# Editing a nanobody against a DUF305 domain protein

A lysine on one of the target's helices stood out at this site: in the starting model, the nanobody reached it from both CDR1 and CDR3, using acidic side chains and backbone hydrogen bonds. The target was a DUF305 domain-containing protein from Methylobacteriaceae.

Target sequence: MVDRGYPLRRLRVKDYNDNDVRFIRGMIPHHEMAIRMASTEIVYGSNPWAKQLALSIKAAQKAEIDQMRAWLTQRGLSESGGGHSM

Starting nanobody: DVQLVESGGGLVQPGGSLRLSCAASGDTLSIDGTGWYRQAPGKQRELVATIPPLGRTDYADSVKGRFTISRDNAKNTVYLQMNSLRPEDTAVYYCNAIDVDVNNRKYDYWGQGTLVTVSS

The predicted pose of the binder on its target:
């Protein structure tokens, strides 16, 4: 149903705000560092429990990065920062 | 899946230098380690250098002090700086990446190779 010909006064009536975008954009590189740490433990570590933890962390945080990137893409936002949502 | 593309090979005189590049694409976050191998005609493929995502590099004894492996994470690229080249360094150089899955299974990915010839 087309509303009464008035555009929404605030184009920011979206399912997100600037804080959400900053959180997602900031969390991706944070996860990437955690994955690098995990990958190094997987290859060079000797403790079975720590290596298994690293494998779990790598898998979980890689999936979260995929989700965070998809979240940005679905909203027409880039990872590198910009006023695209504006 | 991971794709690796090597570049930088060529003909160089003994004592010369070359820098090899290995550009990774695809599922690069799954990569747990990267390295360079080489294969001379009639010989088995041998390890040259390895680099973890974080931490210390490691080298074959035959190249220590002459070769340096490094990484640029922003470019998903690993480099092999080869100095003081000798005729015995002549080989096809291959980039390798490994991925260890949750069951501790190791998977290897290889590039197509880049030829280095050290000759007068």
């Amino acid at each position: 149903m087309v509303d009464r010909g008035y555009p929404l006064r605030r184009l920011r009536v979206k399912d997100y705000n600037d804080n959400d975008v900053r959180f997602i954009r900031g969390m991706i590189p944070h996860h990437e560092m955690a994955i690098r740490m995990a990958s190094t433990e997987i290859v060079y570590g000797s403790n079975p429990w720590a290596k298994q933890l690293a494998l779990s962390i790598k898998a979980a945080q890689k999936a979260e990065i995929d989700q965070m990137r998809a979240w940005l893409t679905q909203r027409g936002l880039s990872e590198s920062g910009g006023g695209h949502s504006m | 899946d991971v794709q690796l593309v090597e570049s930088g090979g060529g003909l160089v005189q003994p004592g010369g230098s070359l820098r090899l590049s290995c550009a990774a694409s695809g599922d690069t976050l799954s990569i747990d380690g990267t390295g360079w191998y080489r294969q001379a005609p009639g010989k088995q493929r041998e390890l040259v250098a390895t680099i973890p995502p974080l931490g210390r590099t490691d080298y074959a004894d035959s190249v220590k002090g002459r070769f340096t492996i490094s990484r640029d994470n922003a470019k998903n690229t690993v480099y092999l700086q080869m100095n003081s080249l000798r005729p015995e360094d002549t080989a096809v150089y291959y980039c390798n990446a490994i991925d260890v899955d949750v069951n501790n299974r190791k998977y290897d990915y290889w590039g197509q190779g880049t030829l280095v010839t050290v000759s007068s």

All structures and outcomes here came from computer prediction, and none was measured at the bench. Numbering runs sequentially along each chain rather than following an antibody scheme. Each candidate was made from, and compared with, the best design so far, called the incumbent.

## CDR1 and the target's K58 and K62

The first candidate combined L29H, D32F and D99Y, and it underperformed in silico. The nanobody's D32 and D99 had formed salt bridges with target K58, while its L29 had rested against target K62 and I65. The variant could not be placed reliably. Losing the acids around the lysine was a plausible cause, though the edits were not separated.

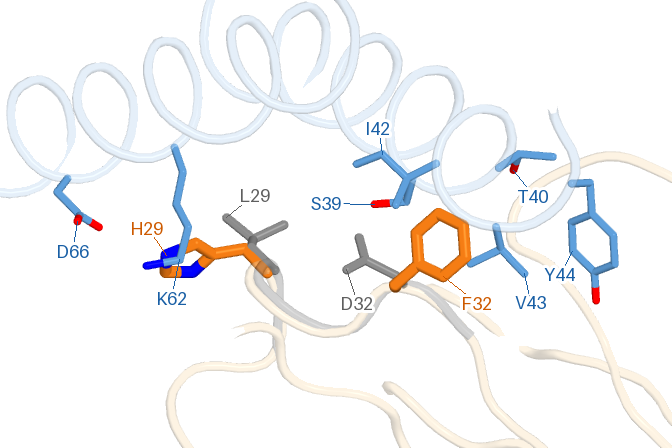
D32F and L29H, laid onto the earlier design's pose near target S39, I42 and K62, with old side chains gray, new ones orange and target residues blue. In every panel, a dashed line is a polar contact in that particular model; some don't hold up in repeat predictions, and the text doesn't count them.

S30T left predicted affinity about level. Serine and threonine both hydrogen-bonded to target K58 through the backbone, so the extra methyl group apparently mattered little. Serine stayed.

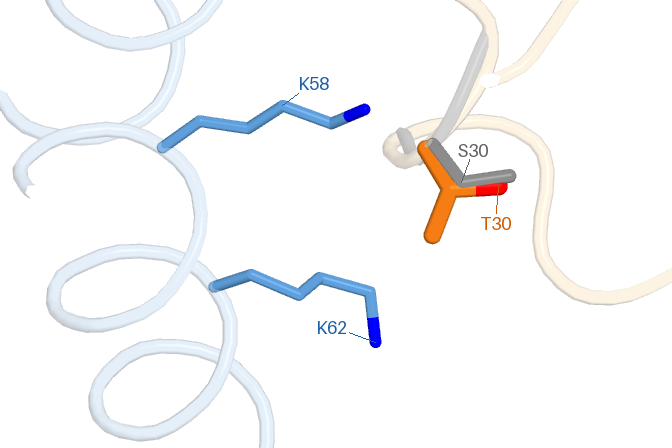
S30T beside target K58 and K62.

With L29T alone, predicted affinity fell. Leucine had covered target K62 and I65, which a shorter, more polar threonine might do less well. The model gave no dependable pose in which to check this.

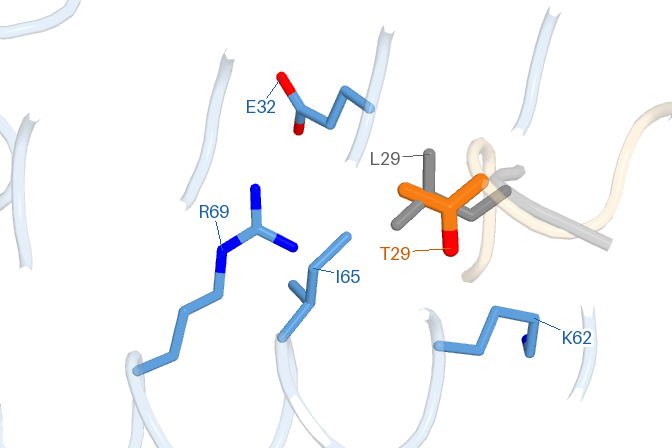
L29T near target K62, I65 and R69.

L29T together with L54Q and V100Y outperformed the incumbent in silico and replaced it. The pose shifted. Nanobody T29 touched target K62 but not I65, and Q54 kept a backbone hydrogen bond to target T40 while giving up leucine's contacts with M33, R36 and M37. Nanobody Y100 retained valine's contact with target I42 and its backbone bond to K58, but lost L55.

Elsewhere, nanobody A24 and V78 met target M86, nanobody D32 left target I42, and nanobody D27 came near the like-charged target D66. Since L29T alone had hurt, the gain presumably depended on one or both of the other edits, perhaps through the new pose.

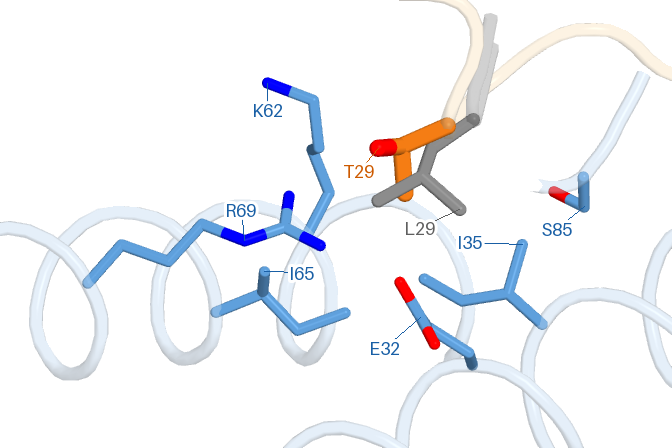
L29T with target I35, K62, I65 and S85.

## CDR2 along R36, T40 and Y44

P52D, Q54L and Y100I together made no appreciable difference in silico. Nanobody D52 lay against target Y44 as proline had, and added a hydrogen bond to T40. Nanobody R56 also reached that tyrosine. Leucine at 54 traded the backbone bond to target T40 for contact with R36 and M37, while isoleucine at 100 reproduced tyrosine's contacts. The incumbent stayed.

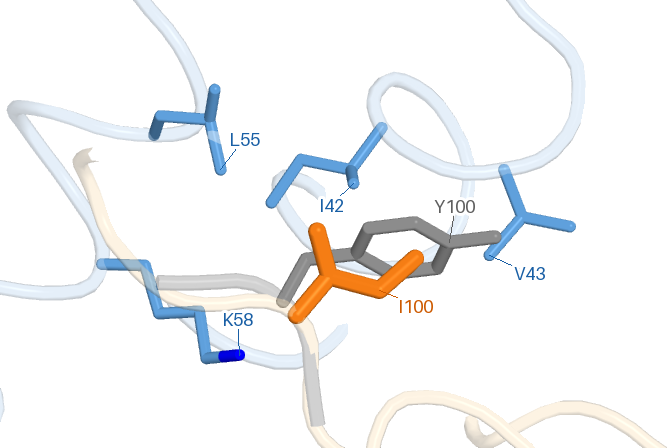
Y100I among target I42, V43, L55 and K58.

P52D by itself raised predicted affinity sharply, and this candidate became the incumbent. The aspartate again touched target Y44 and hydrogen-bonded to T40, which proline's side chain cannot do. Nanobody R56 settled against target Y44. Nanobody Q54 gained contact with target M37 and now bonded to T40 through its side chain instead of its backbone.

The threonine's hydroxyl therefore seemed to suit polar partners. The comparison also implied that Q54L and Y100I, singly or jointly, had cancelled this benefit in the previous candidate.

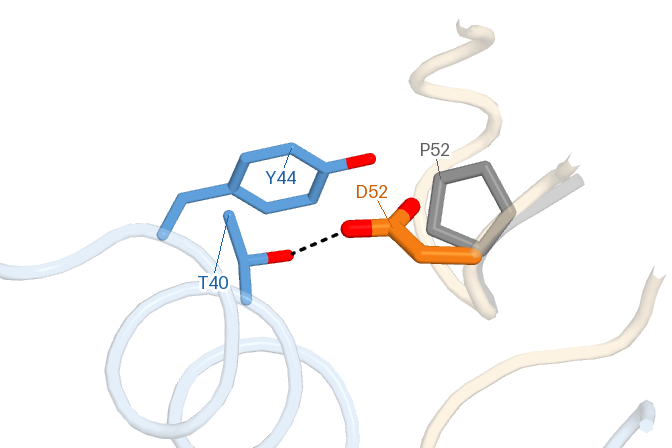
P52D next to target T40 and Y44.

P53R underperformed badly in silico. Proline had nestled against target R36 and S39, and the arginine variant had no trustworthy placement. A long, positive side chain beside a target arginine could have been unfavorable, as could the loss of proline's hold on the loop's shape.

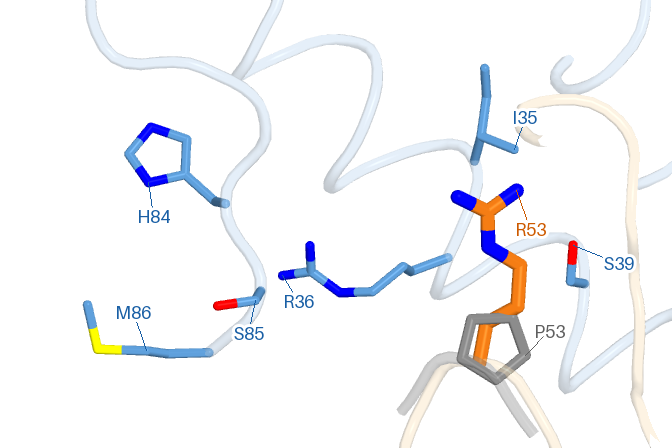
P53R near target I35, R36 and S39.

## CDR3 and the neighboring loops

Predicted affinity was essentially unchanged by K106R. Neither residue made lasting contact with the target, so this conservative CDR3 edit had little to act on and was not kept.

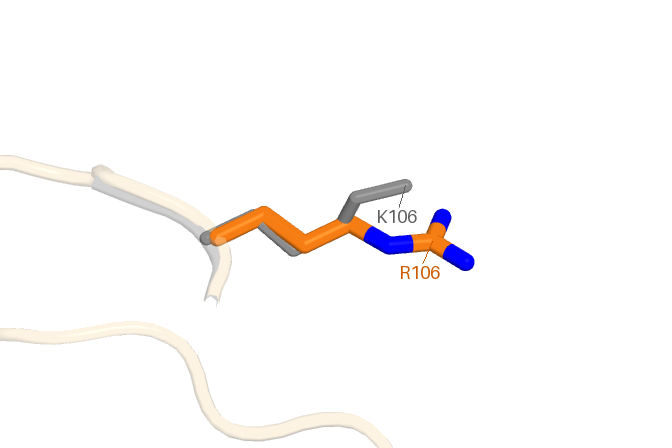
K106R, with no target residue close enough to draw.

The candidate carrying Q54F, D99T and V102T fell far below the incumbent in silico. Nanobody Q54 had hydrogen-bonded to target T40 and touched R36 and M37, and nanobody D99 had paired with target K58. Nanobody V102 had touched target A59 and made a backbone bond to target Q52. No convincing complex emerged. Phenylalanine could not supply glutamine's bond, nor threonine the acid's charge, but the blame could not be divided.

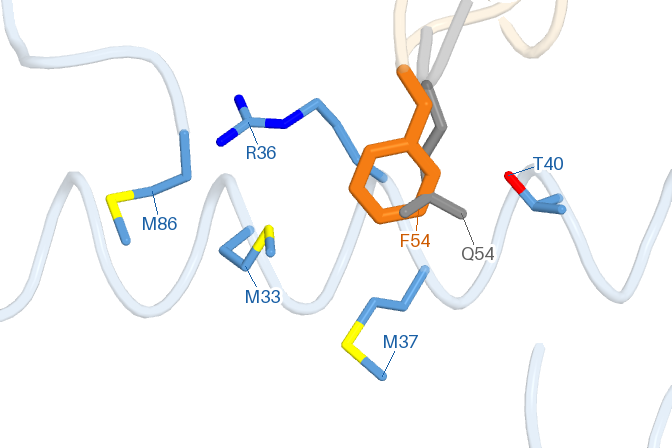
Q54F beside target M33, R36, M37 and T40.

A steep fall in predicted affinity followed T29D, S30G and R56K. Nanobody D29 still touched target K62, but lost threonine's contact with H84 and put a negative charge near target D66, as nanobody D27 ceased to sit near it. Glycine at 30 kept the backbone bond to target K58. Lysine at 56 still met target Y44, although nanobody D58 no longer rested on that ring. Charge repulsion, a looser CDR1 and the loss of arginine's flat guanidinium group were all possible causes.

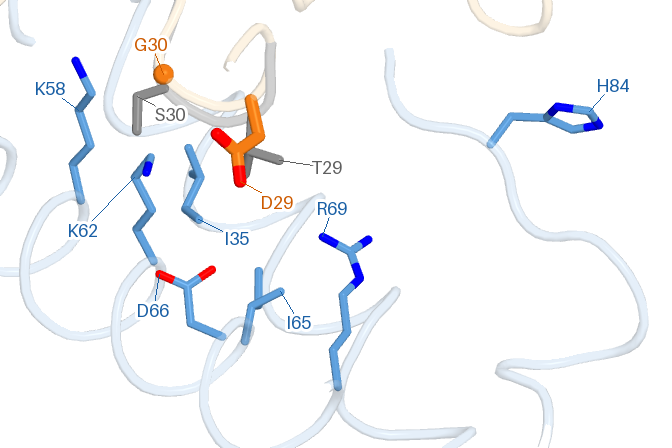
T29D and S30G with target K58, K62, I65 and D66.

## CDR2 and the surface around Y44

P53I also lowered predicted affinity greatly. Isoleucine touched target R36 and S39 just as proline had, but its neighbors changed. Nanobody D52 switched its hydrogen bond from target T40 to Y44, nanobody Q54 left target R36, and nanobody D32 lost its packing against target S39. With both an arginine and a hydrophobic replacement faring poorly, proline's likely role was to hold CDR2 in shape.

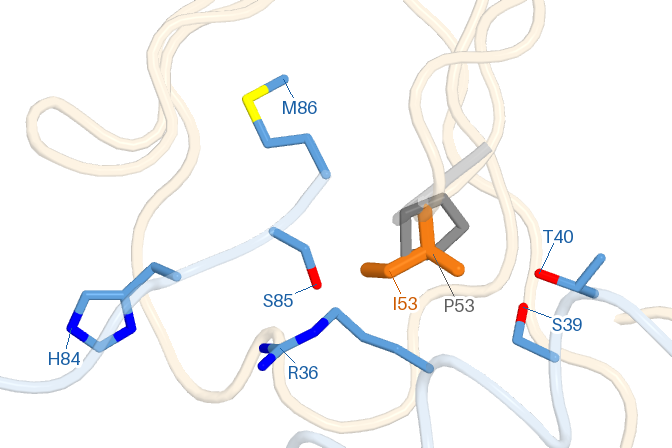
P53I close to target R36, S39 and T40.

R56F underperformed by a wide margin in silico. Arginine had lain against target Y44, whereas phenylalanine only grazed it. Nanobody D58 also lost both its hydrogen bond and its packing with that tyrosine. Arginine may have suited the ring through a cation–π interaction while helping to position the nearby aspartate.

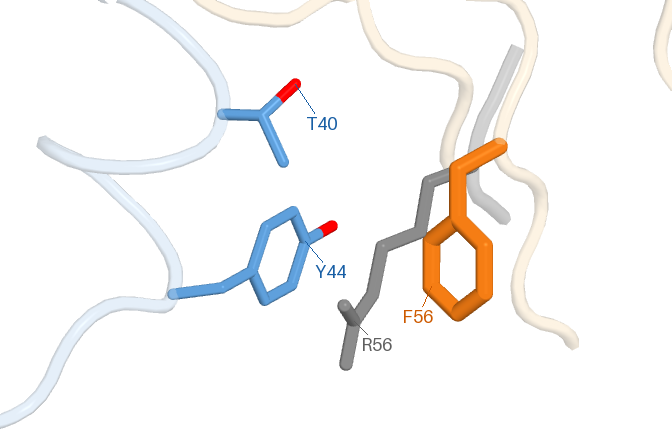
R56F by target T40 and Y44.

Predicted affinity dropped heavily with D27Y, S30R and R56N. The edits removed nanobody D27's salt bridge to target K62, placed a positive side chain where S30 had bonded to target K58, and shortened the residue facing target Y44. Any of these could have hurt, and the pose was too uncertain to say more.

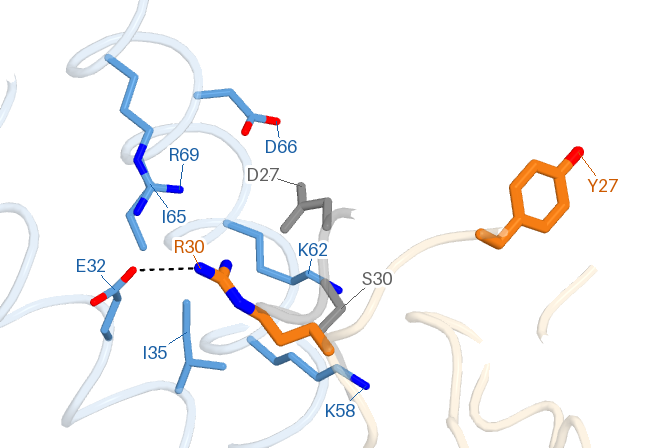
S30R and D27Y near target K58, K62 and D66.

R56W likewise came out far behind the incumbent in silico. Tryptophan leaned on target T40 instead of Y44, and nanobody D58 again lost its hold on the tyrosine. Neither aromatic residue had reproduced arginine's arrangement, suggesting that ring surface alone was not enough.

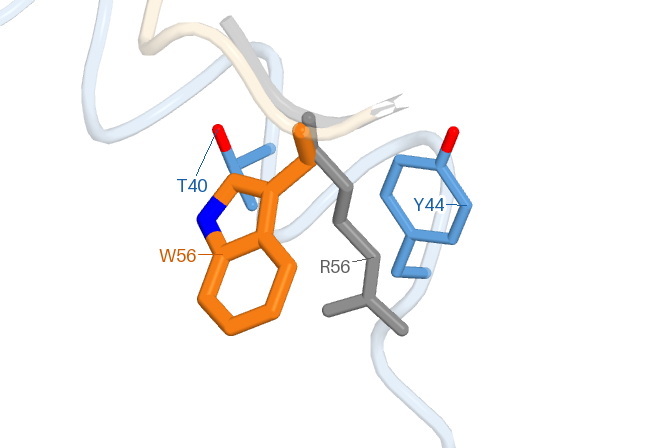
R56W alongside target T40 and Y44.

T50K produced no clear change in predicted affinity. Threonine had brushed target Y44, and lysine only skimmed V43 and Y44. The position appeared peripheral, and threonine was retained.

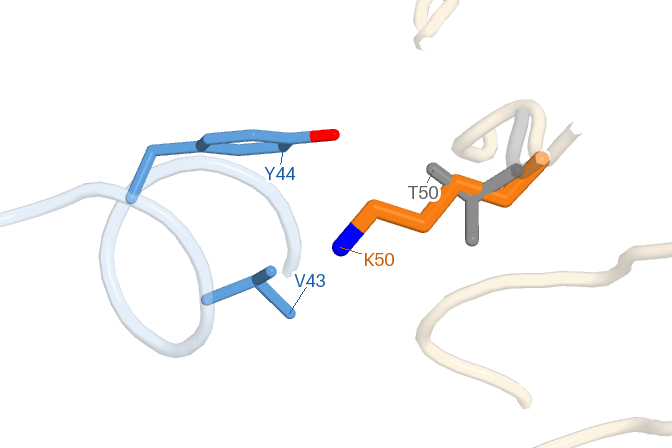
T50K near target V43 and Y44.

## CDR3, CDR1 and CDR2 across K58, V43 and Y44

With D99L, predicted affinity fell a long way. The salt bridge to target K58 gave way to a glancing contact. Nanobody D58 also stopped resting on target Y44, and a new contact between nanobody T29 and target I35 did not compensate. This single edit gave the clearest evidence that position 99 needed an acid, consistent with the earlier candidates containing D99Y and D99T.

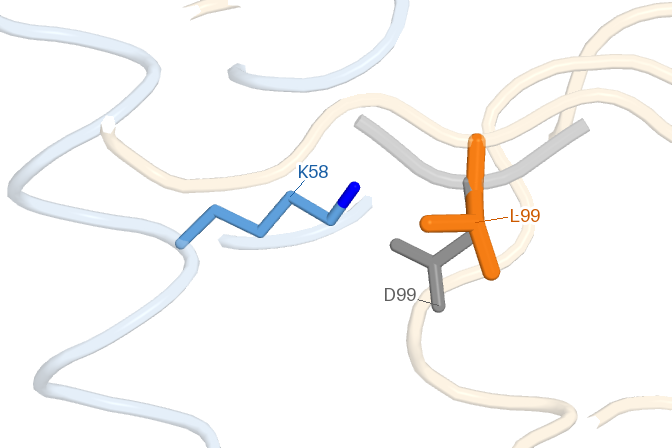
D99L facing target K58.

G33L outperformed the incumbent in silico and took its place. Glycine had made no persistent target contact, while leucine reached target V43, probably covering hydrophobic surface that had been left open. Nanobody D58 lost its packing against target Y44 here too, but kept its hydrogen bond, so that packing was apparently dispensable.

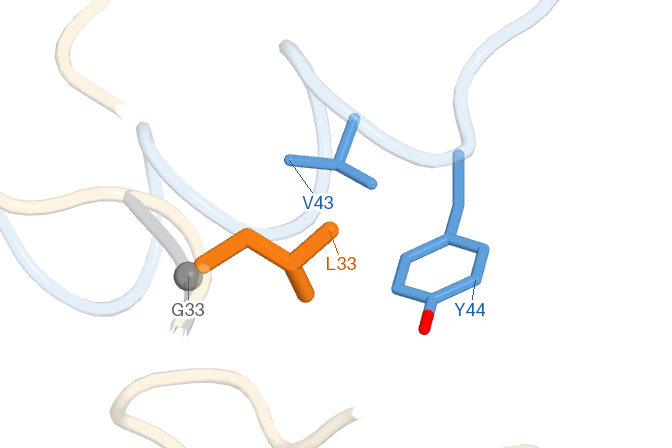
G33L beside target V43 and Y44.

T29S, D52N and R56N together sent predicted affinity far down. Serine at 29 made only faint contact with target I35, K62 and S85, where threonine had rested against K62. Asparagine at 52 kept the bond to target T40, and both asparagines still touched Y44. These modest contact changes did not explain so large a fall, although the lost charges at 52 and 56 may have contributed.

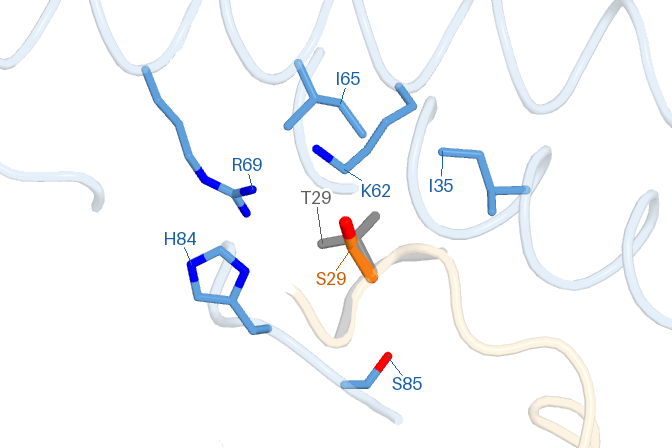
T29S with target I35, K62 and S85.

## The whole interface

The best design was the incumbent established by G33L. It carried L29T, G33L, P52D, L54Q and V100Y, had a confidently modelled interface, and far outperformed the starting nanobody in silico.

Final nanobody: DVQLVESGGGLVQPGGSLRLSCAASGDTTSIDLTGWYRQAPGKQRELVATIDPQGRTDYADSVKGRFTISRDNAKNTVYLQMNSLRPEDTAVYYCNAIDYDVNNRKYDYWGQGTLVTVSS

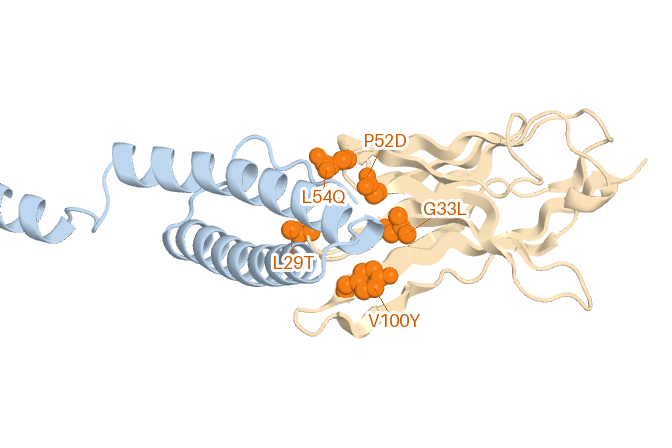
The final complex, with the target pale blue, the nanobody pale orange and side chains that differ from the start shown as orange spheres.

The predictions favored acidic partners for the target's lysines. Nanobody D32 and D99 paired with target K58, supported by backbone bonds from S30 and Y100, and nanobody D27 paired with target K62. Of these acids, only D99 was tested alone.

On the neighboring helix, they favored polar nanobody residues, D52 and Q54, at target T40, with the rigid P53 between them against target R36 and S39. Target Y44 was best served by nanobody R56 and a hydrogen bond from nanobody D58. Hydrophobic contact suited the adjoining patch, with nanobody L33 on target V43 and Y100 on target I42.

The nanobody's positions 50 and 106 tolerated the edits tried, and position 30 accepted threonine. The predictions argued against removing the acid at 99, replacing P53 or putting an aromatic residue at 56. On weaker evidence from combined edits, they also disfavored adding negative charge near target D66 or neutralizing the nanobody's D52 and R56.